# Fitting a nanobody to YccT

How can one binder suit a surface that mixes oily side chains, charged groups and exposed backbone? This site on YccT, a UPF0319 protein from Salmonella paratyphi A, has all three, and any polar group buried there needs a partner to replace water.

Target: TTLRLSNEVDLLVLDGKKVSSSLLRGAESIELENGPHQLVFRVEKTIRLPGNEERLYISPPLVISFDTQLISQVNFQLPRLENEREASHFNAAPRLALLDGDAMPIPVKLDILAITSTAKVVDYEIETERYNKSAKRASLPQFATMMADDSTLLSDVSELDTVPPQSQTLTEQRLKYCFRLADPQTRHHFLQWAEKQPPS

Starting nanobody: EVQLVESGGGVVQPGRSLRLSCAASGFTLSDYAMHWVRQAPGKGLEWIGNIWSDGSLFYNPSLKSLVTISRDDSTNTLYLQMNSLRAEDTAIYYCARIVISVSKGLKAYWGKGTLVTVSS

The two are predicted to dock like this:
């Protein structure tokens, strides 16, 4: 199932695991397995103020749970959030929908993630764990226990499943790089050595 | 037959600017999120940023002030503008189409890469 994100949604936790890399936080889409899923996120939207000024509205952290069984695509349908009144209403009673590939509503459970820690920096992974253990509206207990052994859902780009195709050109480029960093004597000695080597 | 070809790399002096290009064939760039990734000597891959199918931009926060990503749909070409280059920006730069999967991890369709060397 393809989860398509919105540029007005800041994803914080996916299935109980912190979204830790800039790659993941900037993802346009994420492929999900069939079955239950949970997102923790904030809605961020520029709203109008009196006098034609604007500000960035940032919602409380939200928890949404849904099931992707028999669903090929999931899209956010965000409400109209254009002014302070609409933002205040959203703060108090958030409402939004998820749509399938046919733009039909998906059954969801939506809640505000209550932050219980007094720490300066919120650990959303820990707060999500607590939420999932408390049997609240959008709680999914299966995502509380898995967090302890797997601190990162997806790593940075260093976990890409393919090596770039330039392995031989990379070797040449690395040789050229090292040569440029070397002092003139080292360069001279290397060139003398290299001239004597057979072309393998 | 997805193919990505980077160009525009070379040797530049510190403080200068450089624009890299990535020509795509076999698919329409604007149908996918497209990424720039770099690899410095002796280091792992570093994600630079992306451009979404709708044009939304996201950047690695550590590089945000130094880079700009853009796309020309009429030539099916992706660009990376780099400013105020430093020796630490010396790397092979790749464009990529990346698929993110919870169960399968990351899969990428890589370009060939283009070397940028920042040297005085």

The structures and binding effects here are model predictions, so experiments might show something different. Residues are numbered sequentially along each chain, without an antibody scheme. Each candidate adds mutations to the best nanobody so far, called the reference.

## Candidate 1

Q: Is Trp52 to Arg with Ala108 to Gly harmful or helpful?

A: Very harmful, the prediction suggests. In CDR2, Trp52 lies across target residues 5–7 and 26–28 and hydrogen-bonds to the backbone of target Gly26. The mutant has no reliable pose. Losing the broad ring is the likely cause, though Gly108 may contribute.

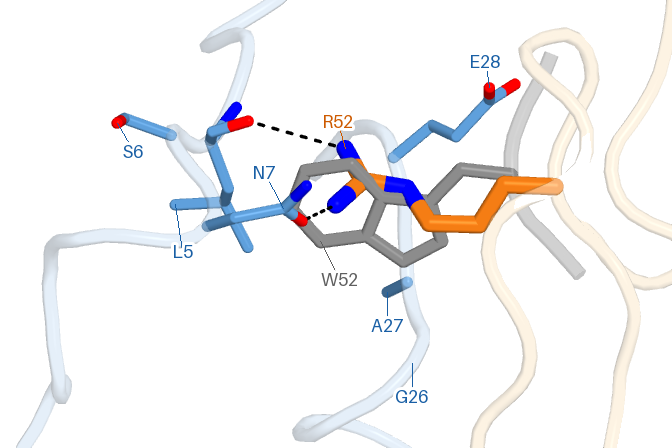
Trp52 to Arg (old side chain gray, new orange), with target residues 5–7 and 26–28 in blue. In every panel, a dashed line is a polar contact in that particular model; some don't hold up in repeat predictions, and the text doesn't count them.

## Candidate 2

Q: With Val99 to Leu and Lys104 to Met, is binding tightened or loosened?

A: Tightened, as modelled, and this becomes the reference. In CDR3, residue 99 only grazes target Glu31 before and after. Lys104 has no steady partner, while Met104 brushes target Asp161. These faint contacts do not explain the gain.

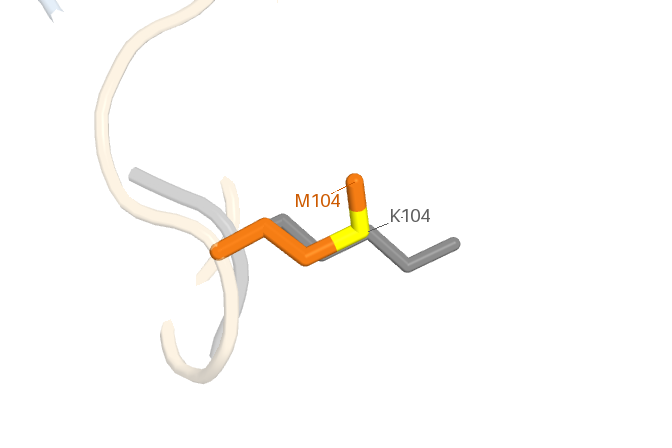
Lys104 to Met, with no target residue near enough to draw.

## Candidate 3

Q: Does Ile98 to Leu with Ala108 to Gly improve binding?

A: No, predicted binding worsens. Both CDR3 positions remain marginal to the interface, but the pose shifts and binder Ser56 and Phe58 stop resting against target Asn7. The original residues may help shape the loop.

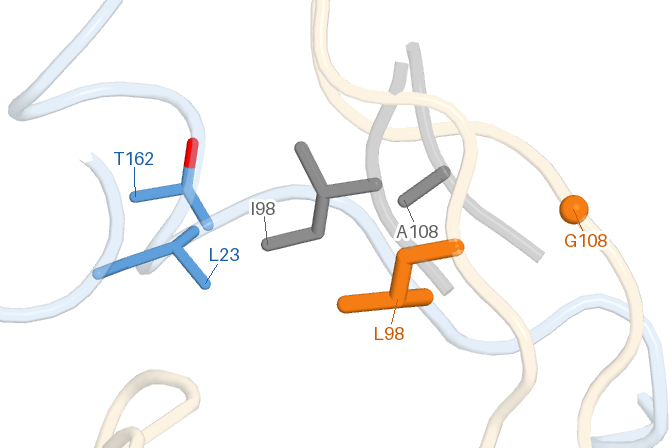
Ile98 to Leu and Ala108 to Gly, near target Leu23 and Thr162.

## Candidate 4

Q: What happens to binding with Val102 to Met and Lys107 to Leu?

A: It is predicted to weaken greatly. In CDR3, Val102 pairs its backbone with target Glu31 and nestles against target Leu32 and Leu153, while Lys107 forms a salt bridge with target Asp161. The mutant cannot be placed confidently, and either mutation could be responsible.

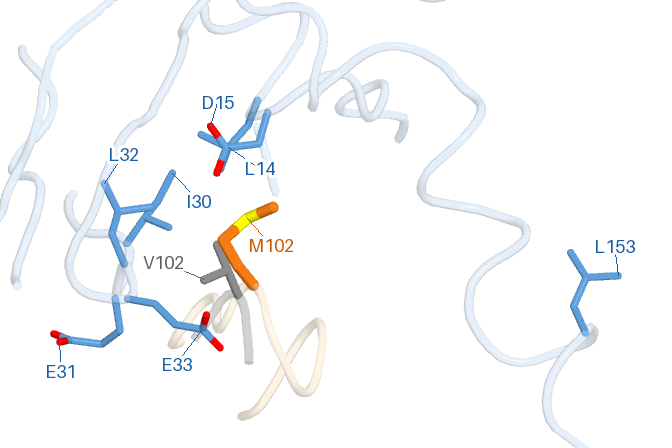
Val102 to Met, among target residues including Glu31, Leu32 and Leu153.

## Candidate 5

Q: Does Leu106 to Ile make the nanobody bind better?

A: No, it is expected to bind worse. This CDR3 residue trades target Leu23 and Leu160 for Asp156, a poorer match for an oily side chain. The pose shifts, and binder Val102 loses target Leu32.

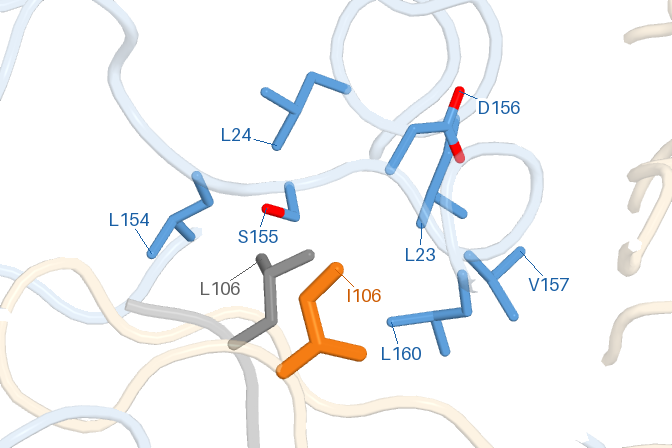
Leu106 to Ile, near target Leu23, Asp156 and Leu160.

## Candidate 6

Q: Does the Lys107 to Ser variant bind less well than the reference?

A: Yes, far less well in the model. The salt bridge to target Asp161 gives way to contact with target Gln173 and a hydrogen bond to target Arg174. The nanobody moves, and its framework Trp47 loses target Ser22, Leu23 and Val157, losses that may outweigh the new contacts.

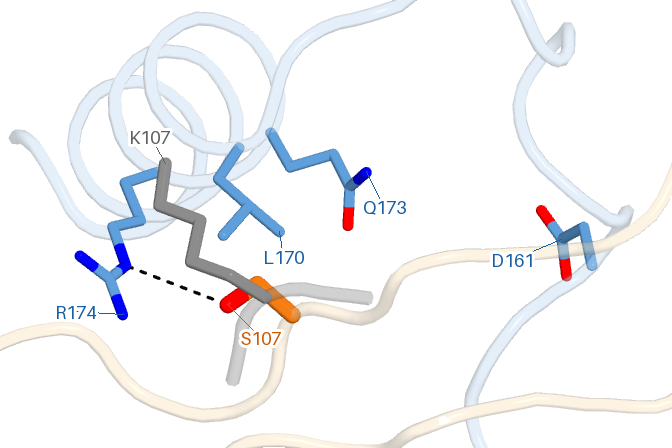
Lys107 to Ser, with target Asp161, Leu170, Gln173 and Arg174.

## Candidate 7

Q: Is Trp52 to Arg with Phe58 to Asn harmful or helpful?

A: Severely harmful, by prediction. Both CDR2 rings lie against target Asn7 and Gly26, and without them no dependable pose emerges. Polar replacements probably cover this patch poorly, although neither is tested alone.

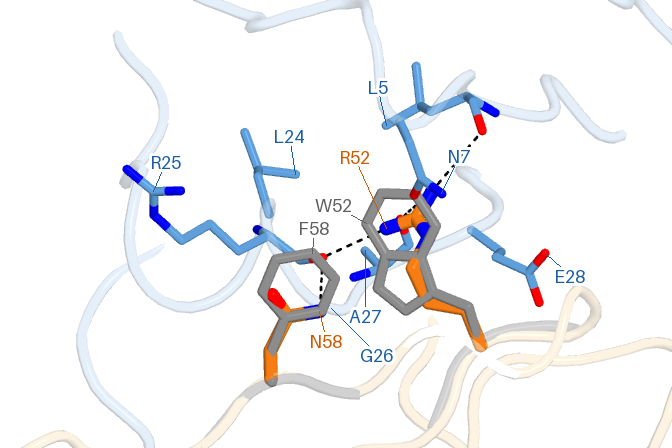
Trp52 to Arg and Phe58 to Asn near target Asn7 and Gly26, with the old binder laid onto the new pose.

## Candidate 8

Q: With Ser103 to Arg, is binding tightened or loosened?

A: Seemingly neither, as computed, so the reference stands. Both side chains reach target Glu33 from CDR3, and the opposite charges bring no evident benefit. Elsewhere, some contacts form while others disappear.

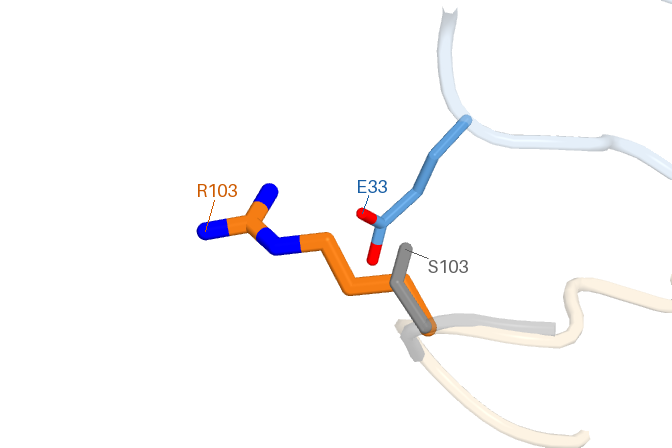
Ser103 to Arg, beside target Glu33.

## Candidate 9

Q: Does Asp54 to Gln with Ser101 to Asn improve binding?

A: No, the prediction is roughly neutral, and neither is kept. In CDR2, residue 54 still just skims target Asn7 and Glu28. In CDR3, Asn101 meets target Glu31 more fully than serine does, but the shifted pose costs contacts elsewhere.

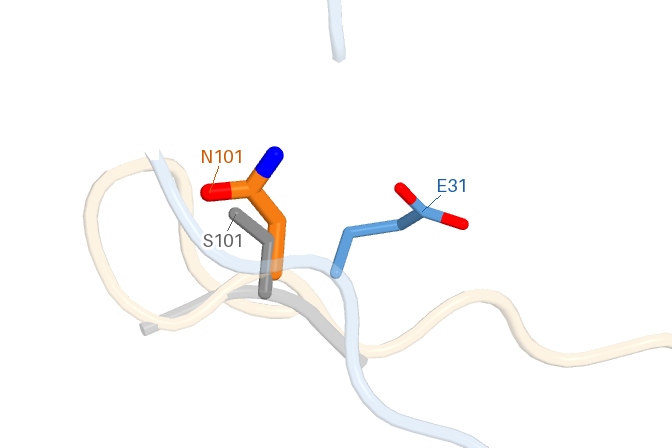
Ser101 to Asn beside target Glu31, with the old binder laid onto the new pose.

## Candidate 10

Q: What happens if Leu106 to Ile and Lys107 to Ser come together?

A: Predicted binding improves, making this the reference. Ile106 gives up target Leu160 but keeps Leu23. Ser107 exchanges the salt bridge for target Gln173 and Arg174, and binder framework residues Leu4 and Gln39 gain hydrogen bonds.

Each mutation alone harms the same reference, so the benefit belongs to the pair. Isoleucine, which branches closer to the backbone, may let Ser107 reach its new partners while binder Trp47 stays against target Ser22 and Leu23.

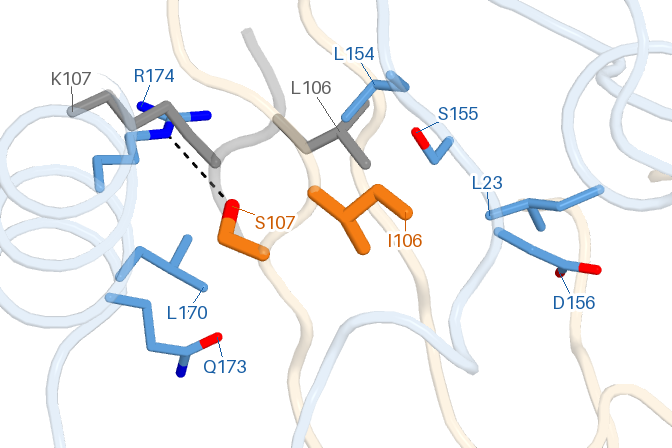
Leu106 to Ile and Lys107 to Ser, near target Leu23, Asp156, Gln173 and Arg174.

## Candidate 11

Q: Do Ser53 to His and Ser107 to Tyr make the nanobody bind better?

A: No, modelled binding is worse. In CDR2, His53 preserves serine's hydrogen bonds to target Glu28. Tyr107 spreads over target Leu170, Gln173 and Arg174 but lacks the hydrogen bond to that arginine. This loss may matter, as may the bulk of either ring.

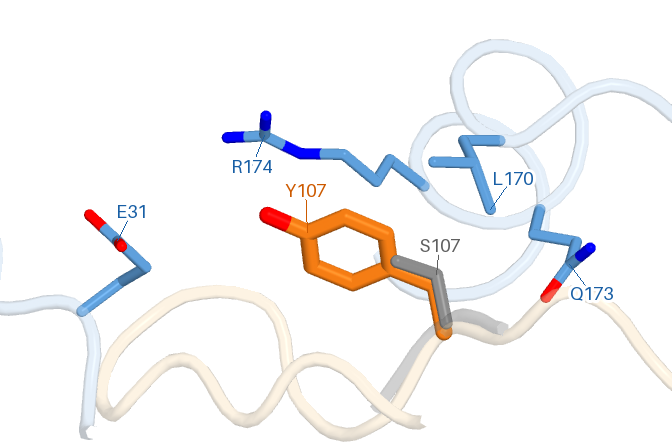
Ser107 to Tyr, with target Glu31, Leu170, Gln173 and Arg174.

## Candidate 12

Q: Does the variant with Trp52 to Gln and Ser107 to Asp bind less well than the reference?

A: Yes, predicted binding falls sharply, and the pose is uncertain. Glutamine probably cannot match tryptophan's broad coverage around target Gly26. Aspartate could in principle pair with target Arg174, serine's partner, but its own effect is unresolved.

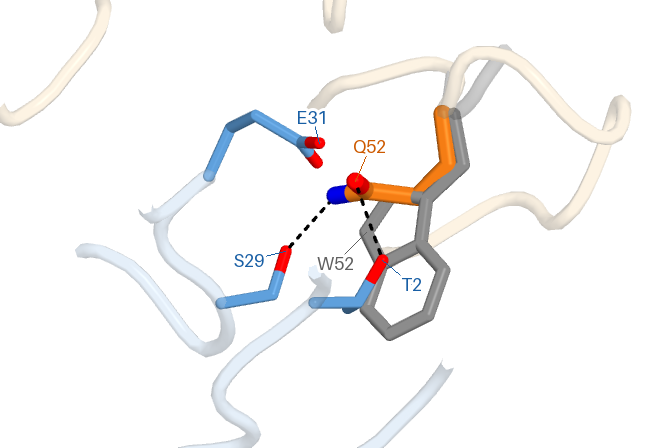
Trp52 to Gln near target Thr2, Ser29 and Glu31, with the old binder laid onto the new pose.

## Candidate 13

Q: Is Asn50 to Ser with Ala108 to Ser harmful or helpful?

A: Very harmful in the model, which finds no convincing pose. In CDR2, Asn50 hydrogen-bonds to the backbone of target Gly26, while Ala108's backbone bonds to target Gln173. Ser50 may be too short to reach, or Ser108 may disturb CDR3.

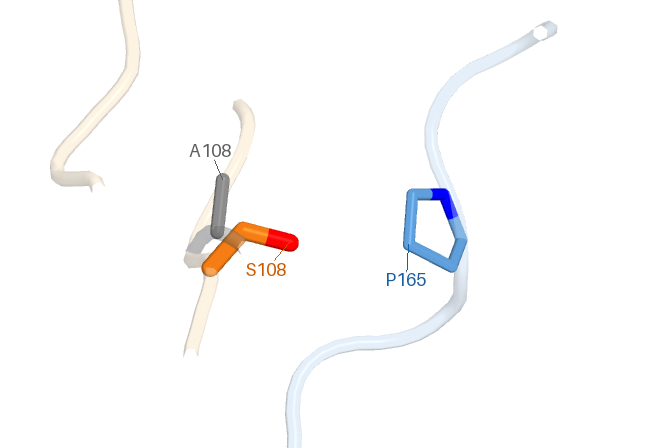
Ala108 to Ser near target Pro165, with the old binder laid onto the new pose.

## Candidate 14

Q: With Val102 to Phe, is binding tightened or loosened?

A: Greatly loosened, by prediction, with no trustworthy pose. The ring is probably too large for valine's place beside target Leu32, disrupting the backbone pairing with target Glu31.

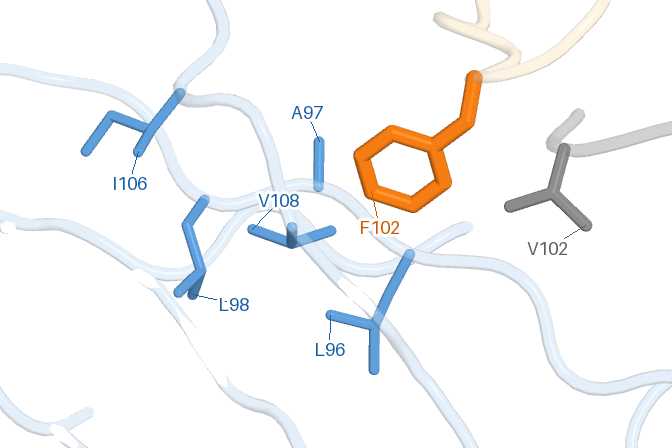
Val102 to Phe near target Leu96, Ala97 and Leu98, with the old binder laid onto the new pose.

## Candidate 15

Q: Does Met104 to Phe improve binding?

A: Yes, slightly, as computed, and this becomes the reference. Met104 by now rests against target Arg174 and Cys178, and phenylalanine keeps both partners. Its flat, rigid ring may cover this helix a little better.

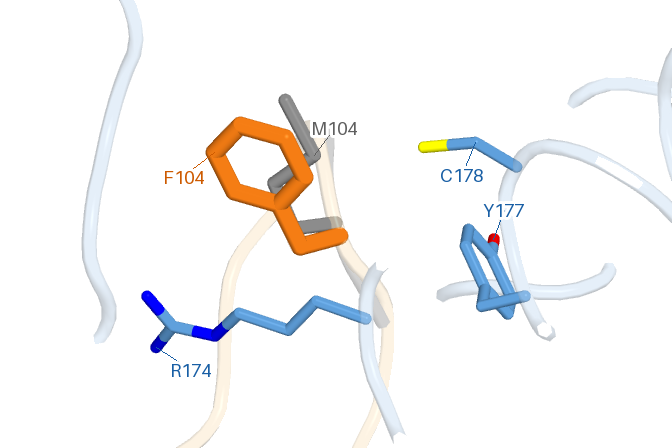
Met104 to Phe, with target Arg174, Tyr177 and Cys178.

## Candidate 16

Q: What happens to binding with Val102 to Leu and Phe104 to Met?

A: Little change is predicted, so the reference stays. Leu102 retains valine's contacts and adds target Leu14 and Asp15, while Met104 keeps the ring's partners. A modestly larger aliphatic residue therefore seems tolerated at 102.

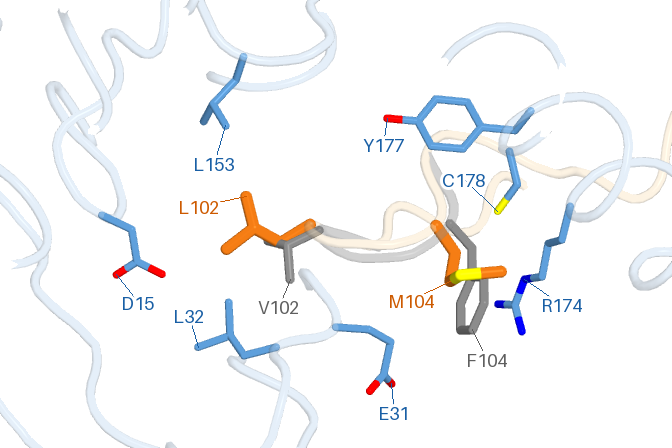
Val102 to Leu and Phe104 to Met, near target Asp15, Leu32, Arg174 and Cys178.

## Candidate 17

Q: Does Ser103 to Tyr make the nanobody bind better?

A: No, it is expected to bind worse. Tyrosine replaces serine's hydrogen bond to target Glu33 with packing along target residues 31–33 and bonds to the nearby backbone. The richer contacts do not explain the decline.

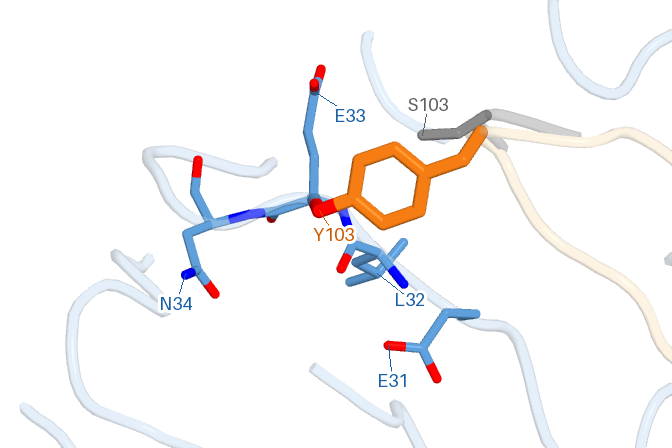
Ser103 to Tyr, with target Glu31, Leu32, Glu33 and Asn34.

## What this target wants

Candidate 15 ranks best and is predicted to bind far better than the start. It carries Val99 to Leu, Lys104 to Phe, Leu106 to Ile and Lys107 to Ser.

Final nanobody: EVQLVESGGGVVQPGRSLRLSCAASGFTLSDYAMHWVRQAPGKGLEWIGNIWSDGSLFYNPSLKSLVTISRDDSTNTLYLQMNSLRAEDTAIYYCARILISVSFGISAYWGKGTLVTVSS

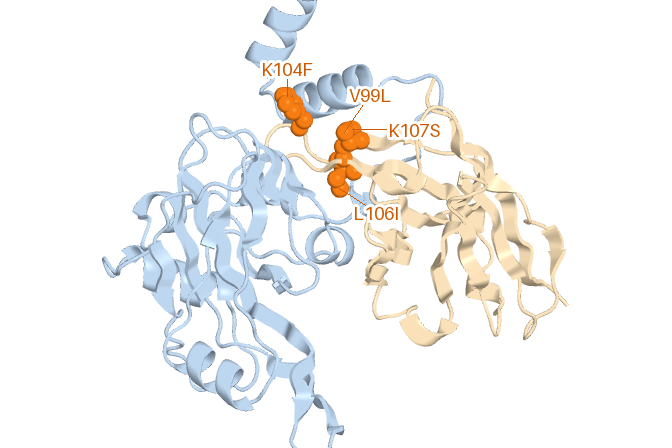
The final complex, with the target pale blue, the binder pale orange and side chains that differ from the start as orange spheres.

In CDR2, the predictions favor aromatic Trp52 and Phe58 over target Asn7 and Gly26, with Asn50 and Ser53 supplying hydrogen bonds. In CDR3, they favor aliphatic Ile100 and Val102, whose backbones pair with target Glu31, and a hydrophobic residue at 104 against the target helix. Ile106 and the small, polar Ser107 are favored together. Framework Leu45, Trp47 and Trp110 provide further nonpolar packing.

The predictions argue against a large ring at binder position 102, tyrosine at 103, and either Ile106 or Ser107 introduced alone. Candidates that replace Trp52 or Asn50 also fare very poorly, though each carries a second mutation.